Designing a minibinder against a bacterial transcriptional repressor

The target is a transcriptional repressor from bacteria. Its binding site is mostly helical, bordered by strands and loops, and mixes hydrophobic side chains with charged ones.

Target sequence: MMLPMERNLESINILRRAGLRSTPQRLAIVREVFSRHHPTVAEVYDALRREFPTIGLATVYNTLRTMTEKGLVHELPFVNATRFEVNLTPHANLVCTRCGEIEDSEVFEDGFLNEMRQRASAAAGFEPEGQRIDIYGLCRSCAEQTANKL

Starting binder, 72 residues: QPPMRAYQPEFLRMFEDIVKNSREEEAAKIQDPEQKQAFIDFAAKLKAAKTQADKERLFREYLDRQQELMEQ

Predicted complex (target, then binder):
């Protein structure tokens, strides 16, 4: 967990890299996105309304859109909602098909994902610019619940 | 899997719900007169729009206008 001052400095730096003027609402949006695991716009908006009752959905969405365009967060488009991730290091997303929770998995050996990307791309003469790896299944909680029903 | 999209359908649905259920409440939150008028105009146009494509265009234009006003 980061200290409040460290979170503010990181949030100010993120907004600067996004080319956005710092405002209390934008700083709070950045902090919320970086503190949650894969939030949707609705989840960020709902959290921000408690601190800033006058915050508009346009402010939340535009801030996230700009951060995405600048490569500071990535969109994870799922059927029911787009989620945002801040972990830009190589990883896989473990996506629960029952509850929708997402967990990052970074247990891969260094270079494994990079080699997969390069080999697949080279076979097609493709110049890769990135990848996303999603693994779909049931999280521990949902798997336990399904077993109890049976 | 597609690269960046300028817009996601769930965001438009959230605004449609606001316009339908909470238009006056949302407008009251907006302190800047130009931003408030932009919302009022958008809400009216969105309510009158007949196709999904028109709604998406109106939504994108509204978001861009709000961003412009916030940066001045």
């Amino acid at each position: 967990m980061m200290l409040p001052m460290e979170r503010n400095l990181e949030s100010i730096n993120i907004l600067r890299r996004a080319g956005l003027r710092s405002t209390p609402q934008r700083l709070a949006i950045v902090r919320e996105v970086f503190s949650r695991h894969h939030p949707t716009v609705a989840e960020v908006y709902d959290a921000l309304r408690r601190e800033f009752p006058t915050i508009g959905l346009a402010t939340v969405y535009n801030t996230l859109r700009t951060m995405t365009e600048k490569g500071l967060v990535h969109e994870l488009p799922f059927v029911n909602a787009t989620r945002f991730e801040v972990n830009l290091t190589p990883h896989a997303n473990l996506v629960c098909t029952r509850c929708g929770e997402i967990e990052d998995s970074e247990v891969f050996e260094d270079g494994f994902l990079n080699e997969m990307r390069q080999r697949a791309s080279a076979a097609a003469g493709f110049e890769p610019e990135g990848q996303r790896i999603d693994i779909y299944g049931l999280c521990r909680s949902c798997a336990e619940q399904t077993a109890n029903k049976l | 899997q597609p690269p960046m999209r300028a817009y996601q359908p769930e965001f438009l649905r959230m605004f449609e719900d606001i316009v339908k259920n909470s238009r006056e409440e949302e407008a009251a939150k907006i302190q800047d007169p130009e931003q408030k008028q932009a919302f009022i105009d958008f809400a009216a146009k969105l309510k009158a729009a007949k196709t999904q494509a028109d709604k998406e265009r109106l939504f994108r234009e509204y978001l861009d206008r709000q961003q412009e006003l916030m940066e001045q």

Every structure and effect described here comes from computation, not from measurement in an assay.

At the start, binder F11, M14, F15 and I18 in helix 1 cover a patch around target V41, L57 and Y61. Helix 4 runs past target A58, N62 and R65 and ends near R21 and R26. Each mutant is made from the running best and compared with it, and only substitutions that improve on it are carried forward.

Mutant 1. E71P, at the end of helix 4, has a negative predicted effect. The glutamate forms a salt bridge with target R26, whereas the proline mutant cannot be placed on the target with confidence. Proline removes the charge and a backbone hydrogen-bond donor, and either loss could matter.

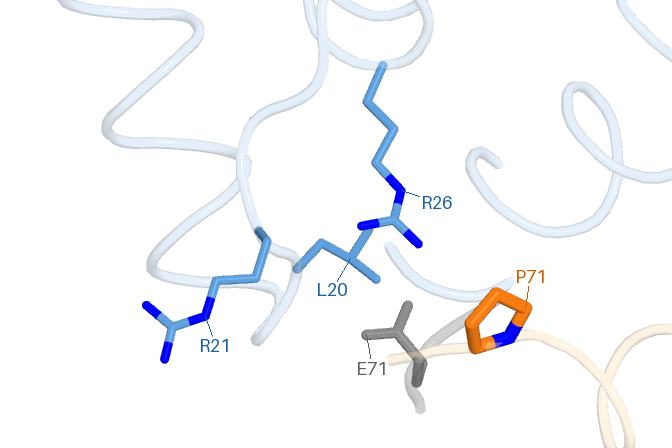
E71P beside target L20, R21 and R26, with the old side chain in gray, the new one in orange and target residues in blue. These views use one predicted model apiece and draw its polar contacts as dashes; some don't hold up in repeat predictions, and the text doesn't count them.

Mutant 2. For Y62K in helix 4, the predicted effect is strongly negative. The tyrosine only grazes target A58, and no reliable binding arrangement emerges with lysine. So faint a contact does not explain the result, though the ring may help hold the binder's own helices together.

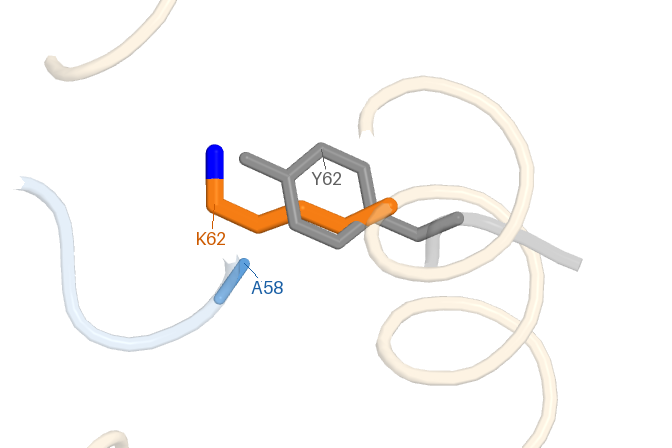
Binder Y62K, shown with target A58.

Mutant 3. Q66M and M70E, both in helix 4, together have a positive predicted effect and enter the running best. Methionine at 66 rests against target A58, as glutamine does. Glutamate at 70 keeps the backbone hydrogen bond to target R21, adds a salt bridge to R26, and both packs against and hydrogen bonds to T59. Elsewhere, binder Q8 gains contact with target Y61 but loses its hydrogen bond to T82, and binder K29 nears the like-charged target R49. An acid suits the arginine-rich surroundings of position 70, but neither substitution is tested alone.

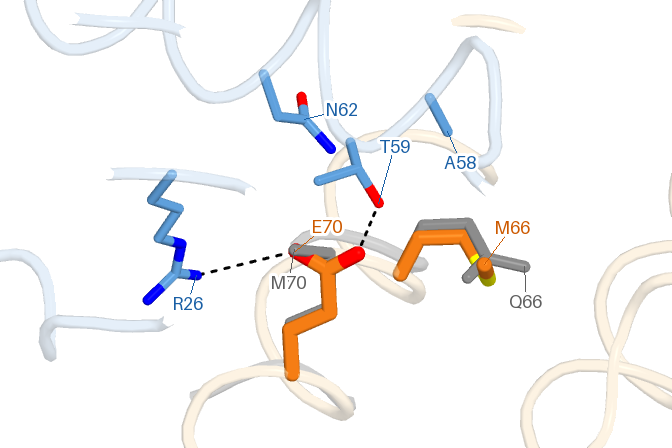
Q66M and M70E among target R26, A58, T59 and N62.

Mutant 4. E10K reverses a charge in helix 1, and the predicted effect is negative. Glutamate accepts a hydrogen bond from the backbone of target T82, while lysine merely brushes N80 and the binder shifts position. Lysine cannot act as that acceptor, which probably removes an anchor on the target's strand.

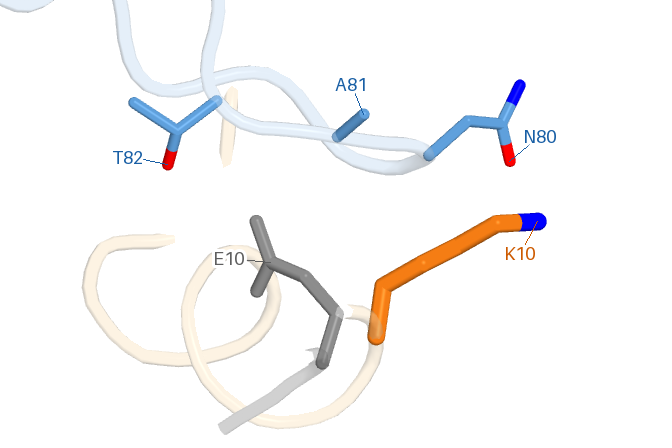
E10K next to target N80, A81 and T82.

Mutant 5. Q8H in helix 1 leaves the prediction essentially unchanged. Like glutamine, histidine lies against target Y61 and T82 and hydrogen bonds to E75. Its additional hydrogen bond to Y61 brings no evident benefit, so the running best keeps glutamine.

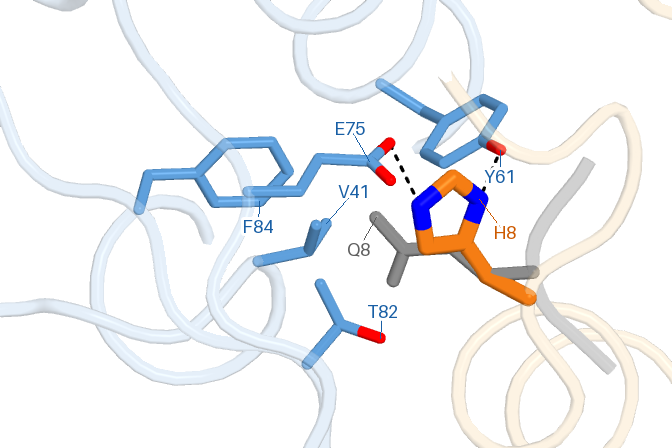
Q8H with target V41, Y61, E75, T82 and F84.

Mutant 6. The predicted effect of E71F, at the tip of helix 4, is negative. In the running best, this glutamate forms salt bridges with target R21 and R26, which phenylalanine trades for packing against L20. Binder E70 also loses its backbone hydrogen bond to target R21, and binder Q8 its contacts with target Y61 and E75. Taken with E71P, this suggests that the negative charge is what makes the position useful.

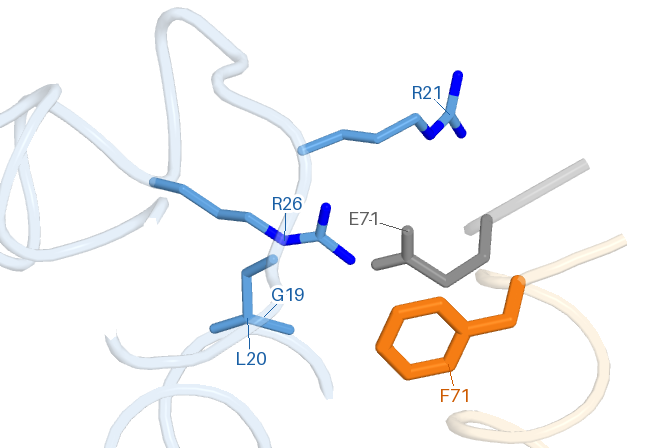
E71F near target G19, L20, R21 and R26.

Mutant 7. Q8E in helix 1 gives a positive predicted effect and is carried forward. Glutamate still lies against target Y61 and now hydrogen bonds to it, giving up glutamine's contacts with E75 and T82. The backbone of binder A6 bonds to those target residues instead, binder R5 meets target T68, and binder M14 leaves target A42. Histidine also bonds to Y61 without any gain, so the benefit may lie in how the neighbouring binder loop settles.

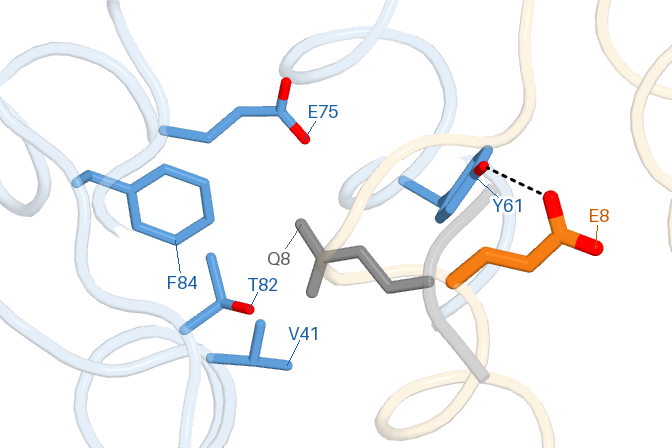
Q8E surrounded by target V41, Y61, E75, T82 and F84.

Mutant 8. D64E lengthens an acidic side chain in helix 4, with a neutral predicted effect. Aspartate forms a salt bridge with target R65, while glutamate finds no lasting partner on the target. That bridge therefore seems to contribute little.

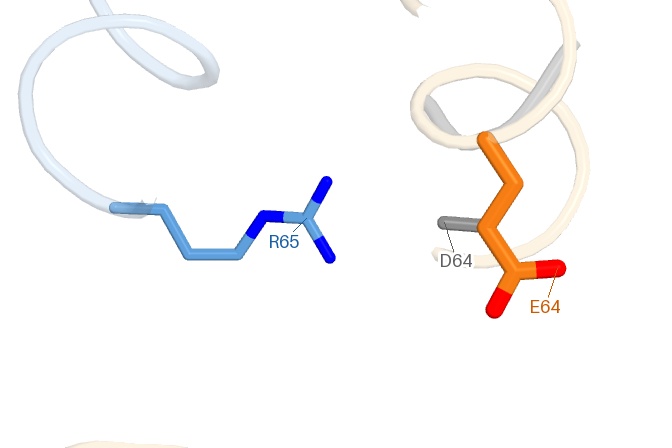
Binder D64E, shown with target R65.

Mutant 9. With L63H in helix 4, the predicted effect is strongly negative. Leucine sits against target A58 and Y61, and its backbone hydrogen bonds to N62. Histidine lies against target R65 instead, and the binder moves. Binder E26 gains a hydrogen bond to the backbone of target L57, but binder A6 loses its bond to target E75, and binder Y7 its contacts with target V41 and the R65 backbone. The rigid ring probably fits this space poorly.

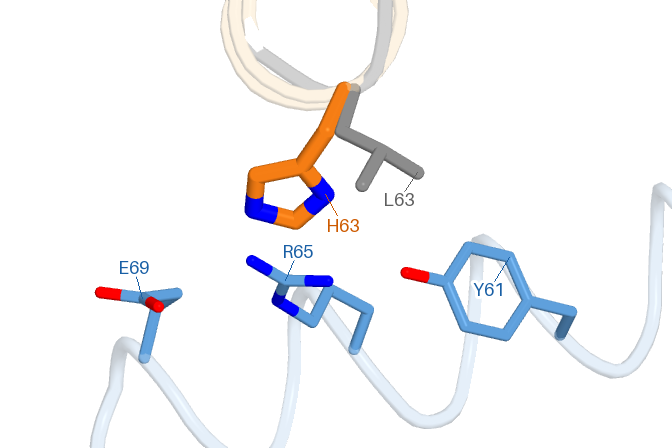
L63H with target Y61, R65 and E69, the old binder superimposed on the new pose.

Mutant 10. L63N, at the same position, has a positive predicted effect and joins the running best. Asparagine retains the packing against target Y61 and the backbone hydrogen bond to N62, though not the contact with A58. Binder Y7 loses packing with target V41 and hydrogen bonds to T68 and the R65 backbone. These losses do not explain the gain. Asparagine branches at the same point as leucine, so it may fit where histidine's ring does not.

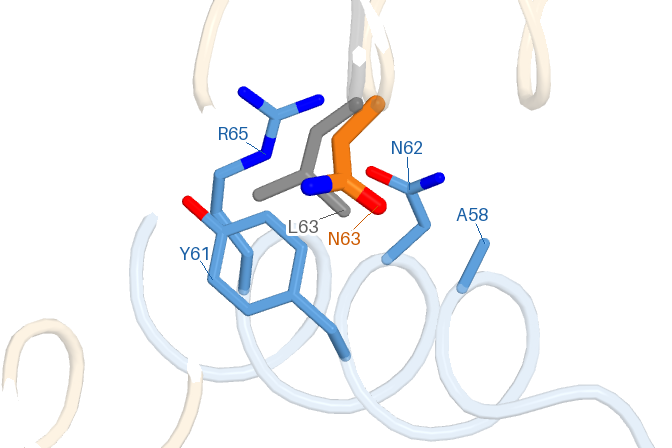
L63N among target A58, Y61, N62 and R65.

Mutant 11. K29L in helix 2 makes no appreciable difference to the prediction. Both side chains touch target T54, and leucine removes a positive charge from beside target R49, which now pairs with binder E26. Binder R5 meanwhile loses contact with target T68. The electrostatics look better, but may count for little at this edge of the site.

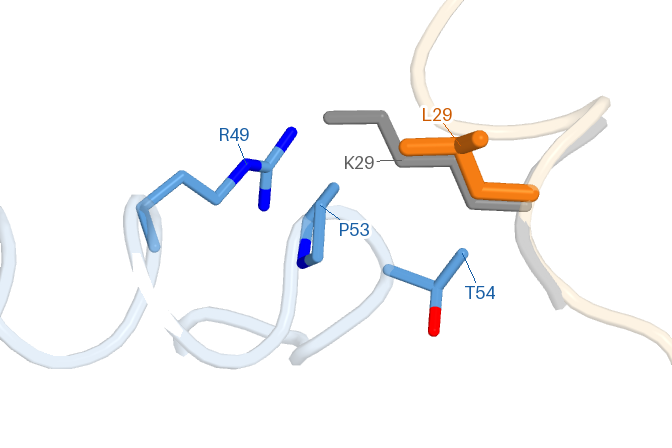
K29L beside target R49, P53 and T54.

Mutant 12. The predicted effect of F11I in helix 1 is neutral. Phenylalanine nestles among target V41, L57, V60, Y61 and L64, and the smaller isoleucine no longer reaches V60 or L64. Binder Y7 and M14 gain packing with target V41 and A42 respectively, which may compensate. An aromatic ring does not appear essential here.

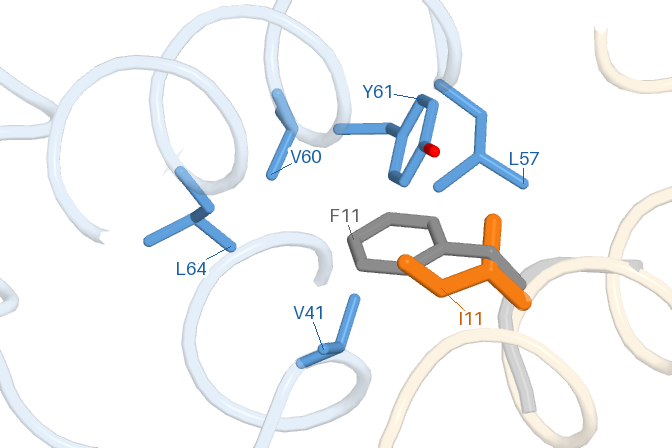
F11I against target V41, L57, V60, Y61 and L64.

Mutant 13. R5K, in the loop before helix 1, comes out level with the running best. Lysine keeps arginine's packing against target T68 and E75 but lacks the salt bridge to E75, which gains a hydrogen bond from the backbone of binder Y7. The salt bridge appears replaceable.

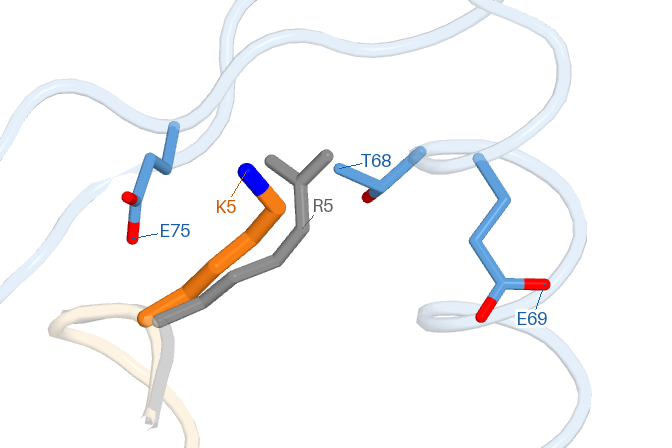
R5K near target T68, E69 and E75.

Mutant 14. F11N in helix 1 has a strongly negative predicted effect. Of the hydrophobic patch that phenylalanine covers, asparagine reaches only target Y61. Binder M14 and F15 pick up contacts with target A42 and Y61, while the binder's opening loop loses packing with target T68 and P77 and its salt bridge to E75. Since isoleucine is tolerated, the likely fault is a small polar side chain facing a nonpolar surface.

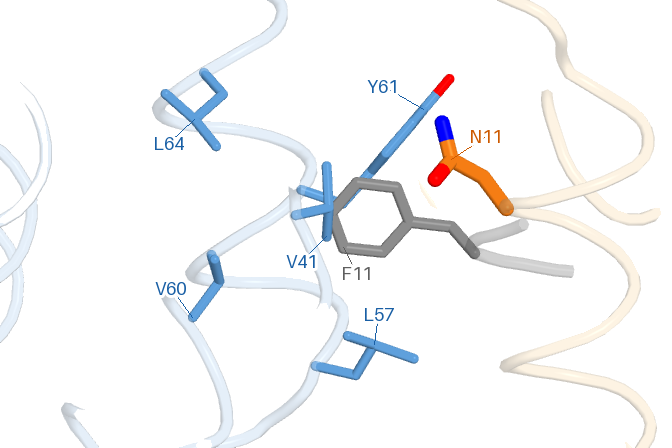
F11N against target V41, L57, V60, Y61 and L64.

Mutant 15. For R23A in helix 2, the predicted effect is neutral. Neither arginine nor alanine makes a persistent contact with the target, as fits a position outside the interface.

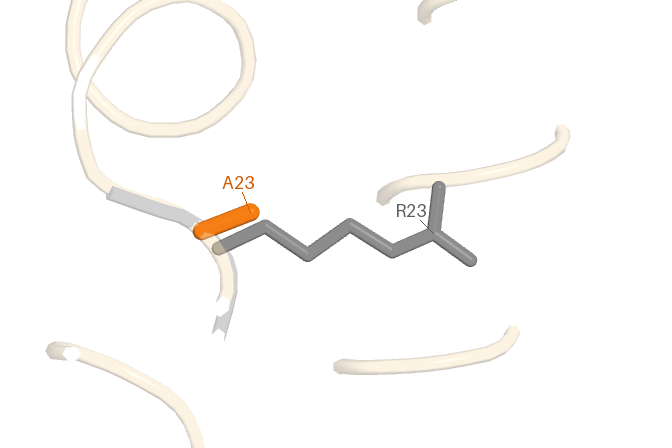
Binder R23A, with no target residue close enough to draw.

Mutant 16. T51P, in a binder loop, leaves the prediction about where it is. Neither residue engages the target consistently, and the loop seems to accommodate proline. The salt bridge from binder R5 to target E75 disappears at no apparent cost.

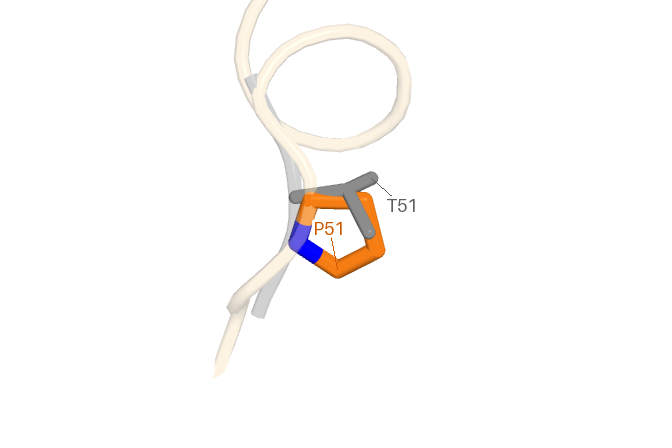
Binder T51P, with no target residue near enough to appear.

Mutant 17. R5A shortens a side chain in the opening loop, and the predicted effect is neutral. Alanine gives up arginine's packing against target T68 and E75, along with the salt bridge, and only skims E75. As with R5K, the backbone of binder Y7 bonds to target E75 instead. The long, basic side chain appears dispensable.

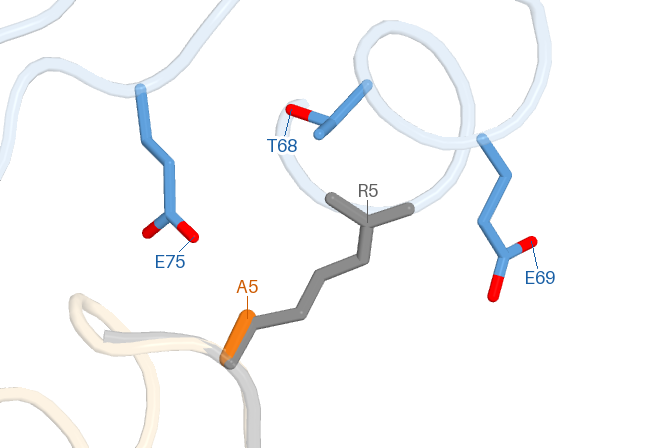
R5A near target T68, E69 and E75.

Mutant 18. A6L in the opening loop and F15Y in helix 1 together produce no clear change. Leucine keeps alanine's contact with target P77, and adds packing against E75 and backbone hydrogen bonds to E75 and T82. Tyrosine stays on target L57 and replaces phenylalanine's packing against A58 with a hydrogen bond to its backbone. Binder R5 loses contact with target T68, and binder E10 a hydrogen bond to target T82, so gains and losses may cancel.

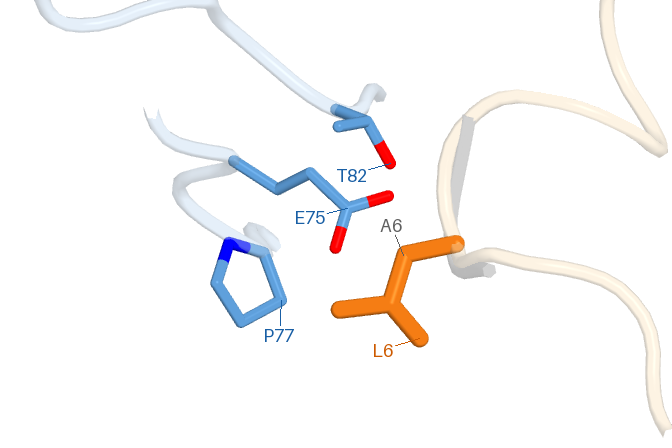
A6L beside target E75, P77 and T82.

Mutant 19. E8R in helix 1 with K29Q in helix 2 has a negative predicted effect. Arginine abandons glutamate's packing and hydrogen bond with target Y61 for a salt bridge to E75 and contact with P77. Glutamine at 29 removes the like charge near target R49 but only brushes P53 and T54. The binder shifts: its F11, M14 and F15 gain contacts, while its R5, A6 and Y7 lose some. Because K29L is neutral, position 8 is the likelier cause, although the pair is never separated.

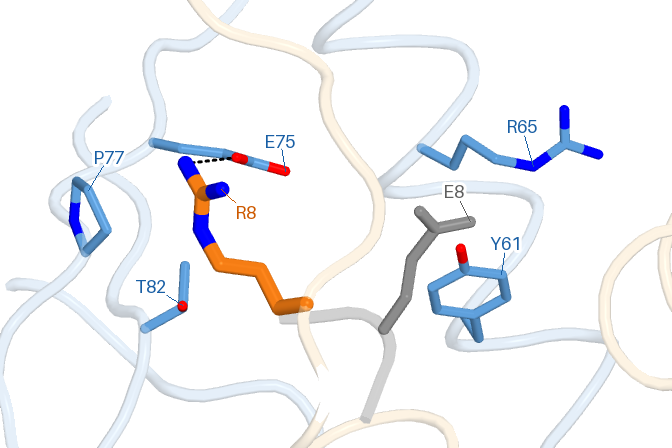
E8R with target Y61, R65, E75, P77 and T82.

The best design overall is mutant 10, which carries Q8E, L63N, Q66M and M70E. Relative to the start, their combined predicted effect is strongly positive, and the interface is modelled with confidence.

Final binder: QPPMRAYEPEFLRMFEDIVKNSREEEAAKIQDPEQKQAFIDFAAKLKAAKTQADKERLFREYNDRMQELEEQ

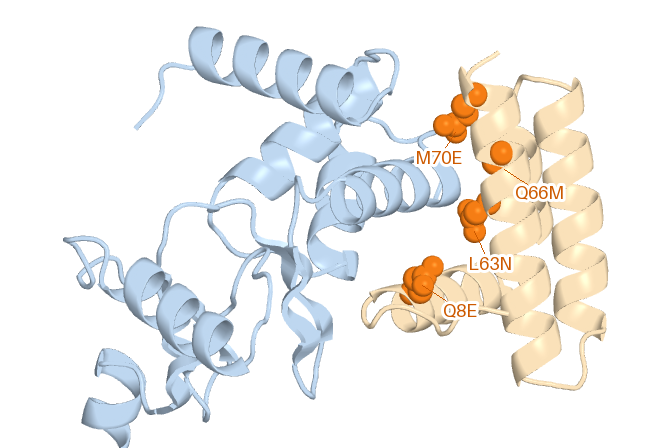
The whole final complex, with the target in pale blue, the binder in pale orange and the side chains that differ from the start as orange spheres.

The predictions favor a hydrophobic face on helix 1, made of binder F11, M14, F15 and I18, over the target patch around V41, L57 and Y61. Position 11 needs a substantial nonpolar side chain, with phenylalanine and isoleucine both serving. Alongside it, glutamates at binder 8 and 10 are favored, hydrogen bonding to target Y61 and T82 respectively.

On helix 4, the predictions prefer asparagine at binder 63, against target Y61 and N62, with leucine second. They also favor an acidic helix end, where binder E70 and E71 face target R21 and R26, although E70 is supported only together with binder M66. Binder positions 5, 23, 29, 51 and 64 tolerate the single substitutions tried, and added contacts do not reliably improve predicted binding.

The changes to avoid, by these predictions, are a small polar residue at binder 11, histidine at 63, lysine at 10, probably arginine at 8, and loss of the acid at 71. Binder Y62 is also best retained, even though it makes little contact with the target.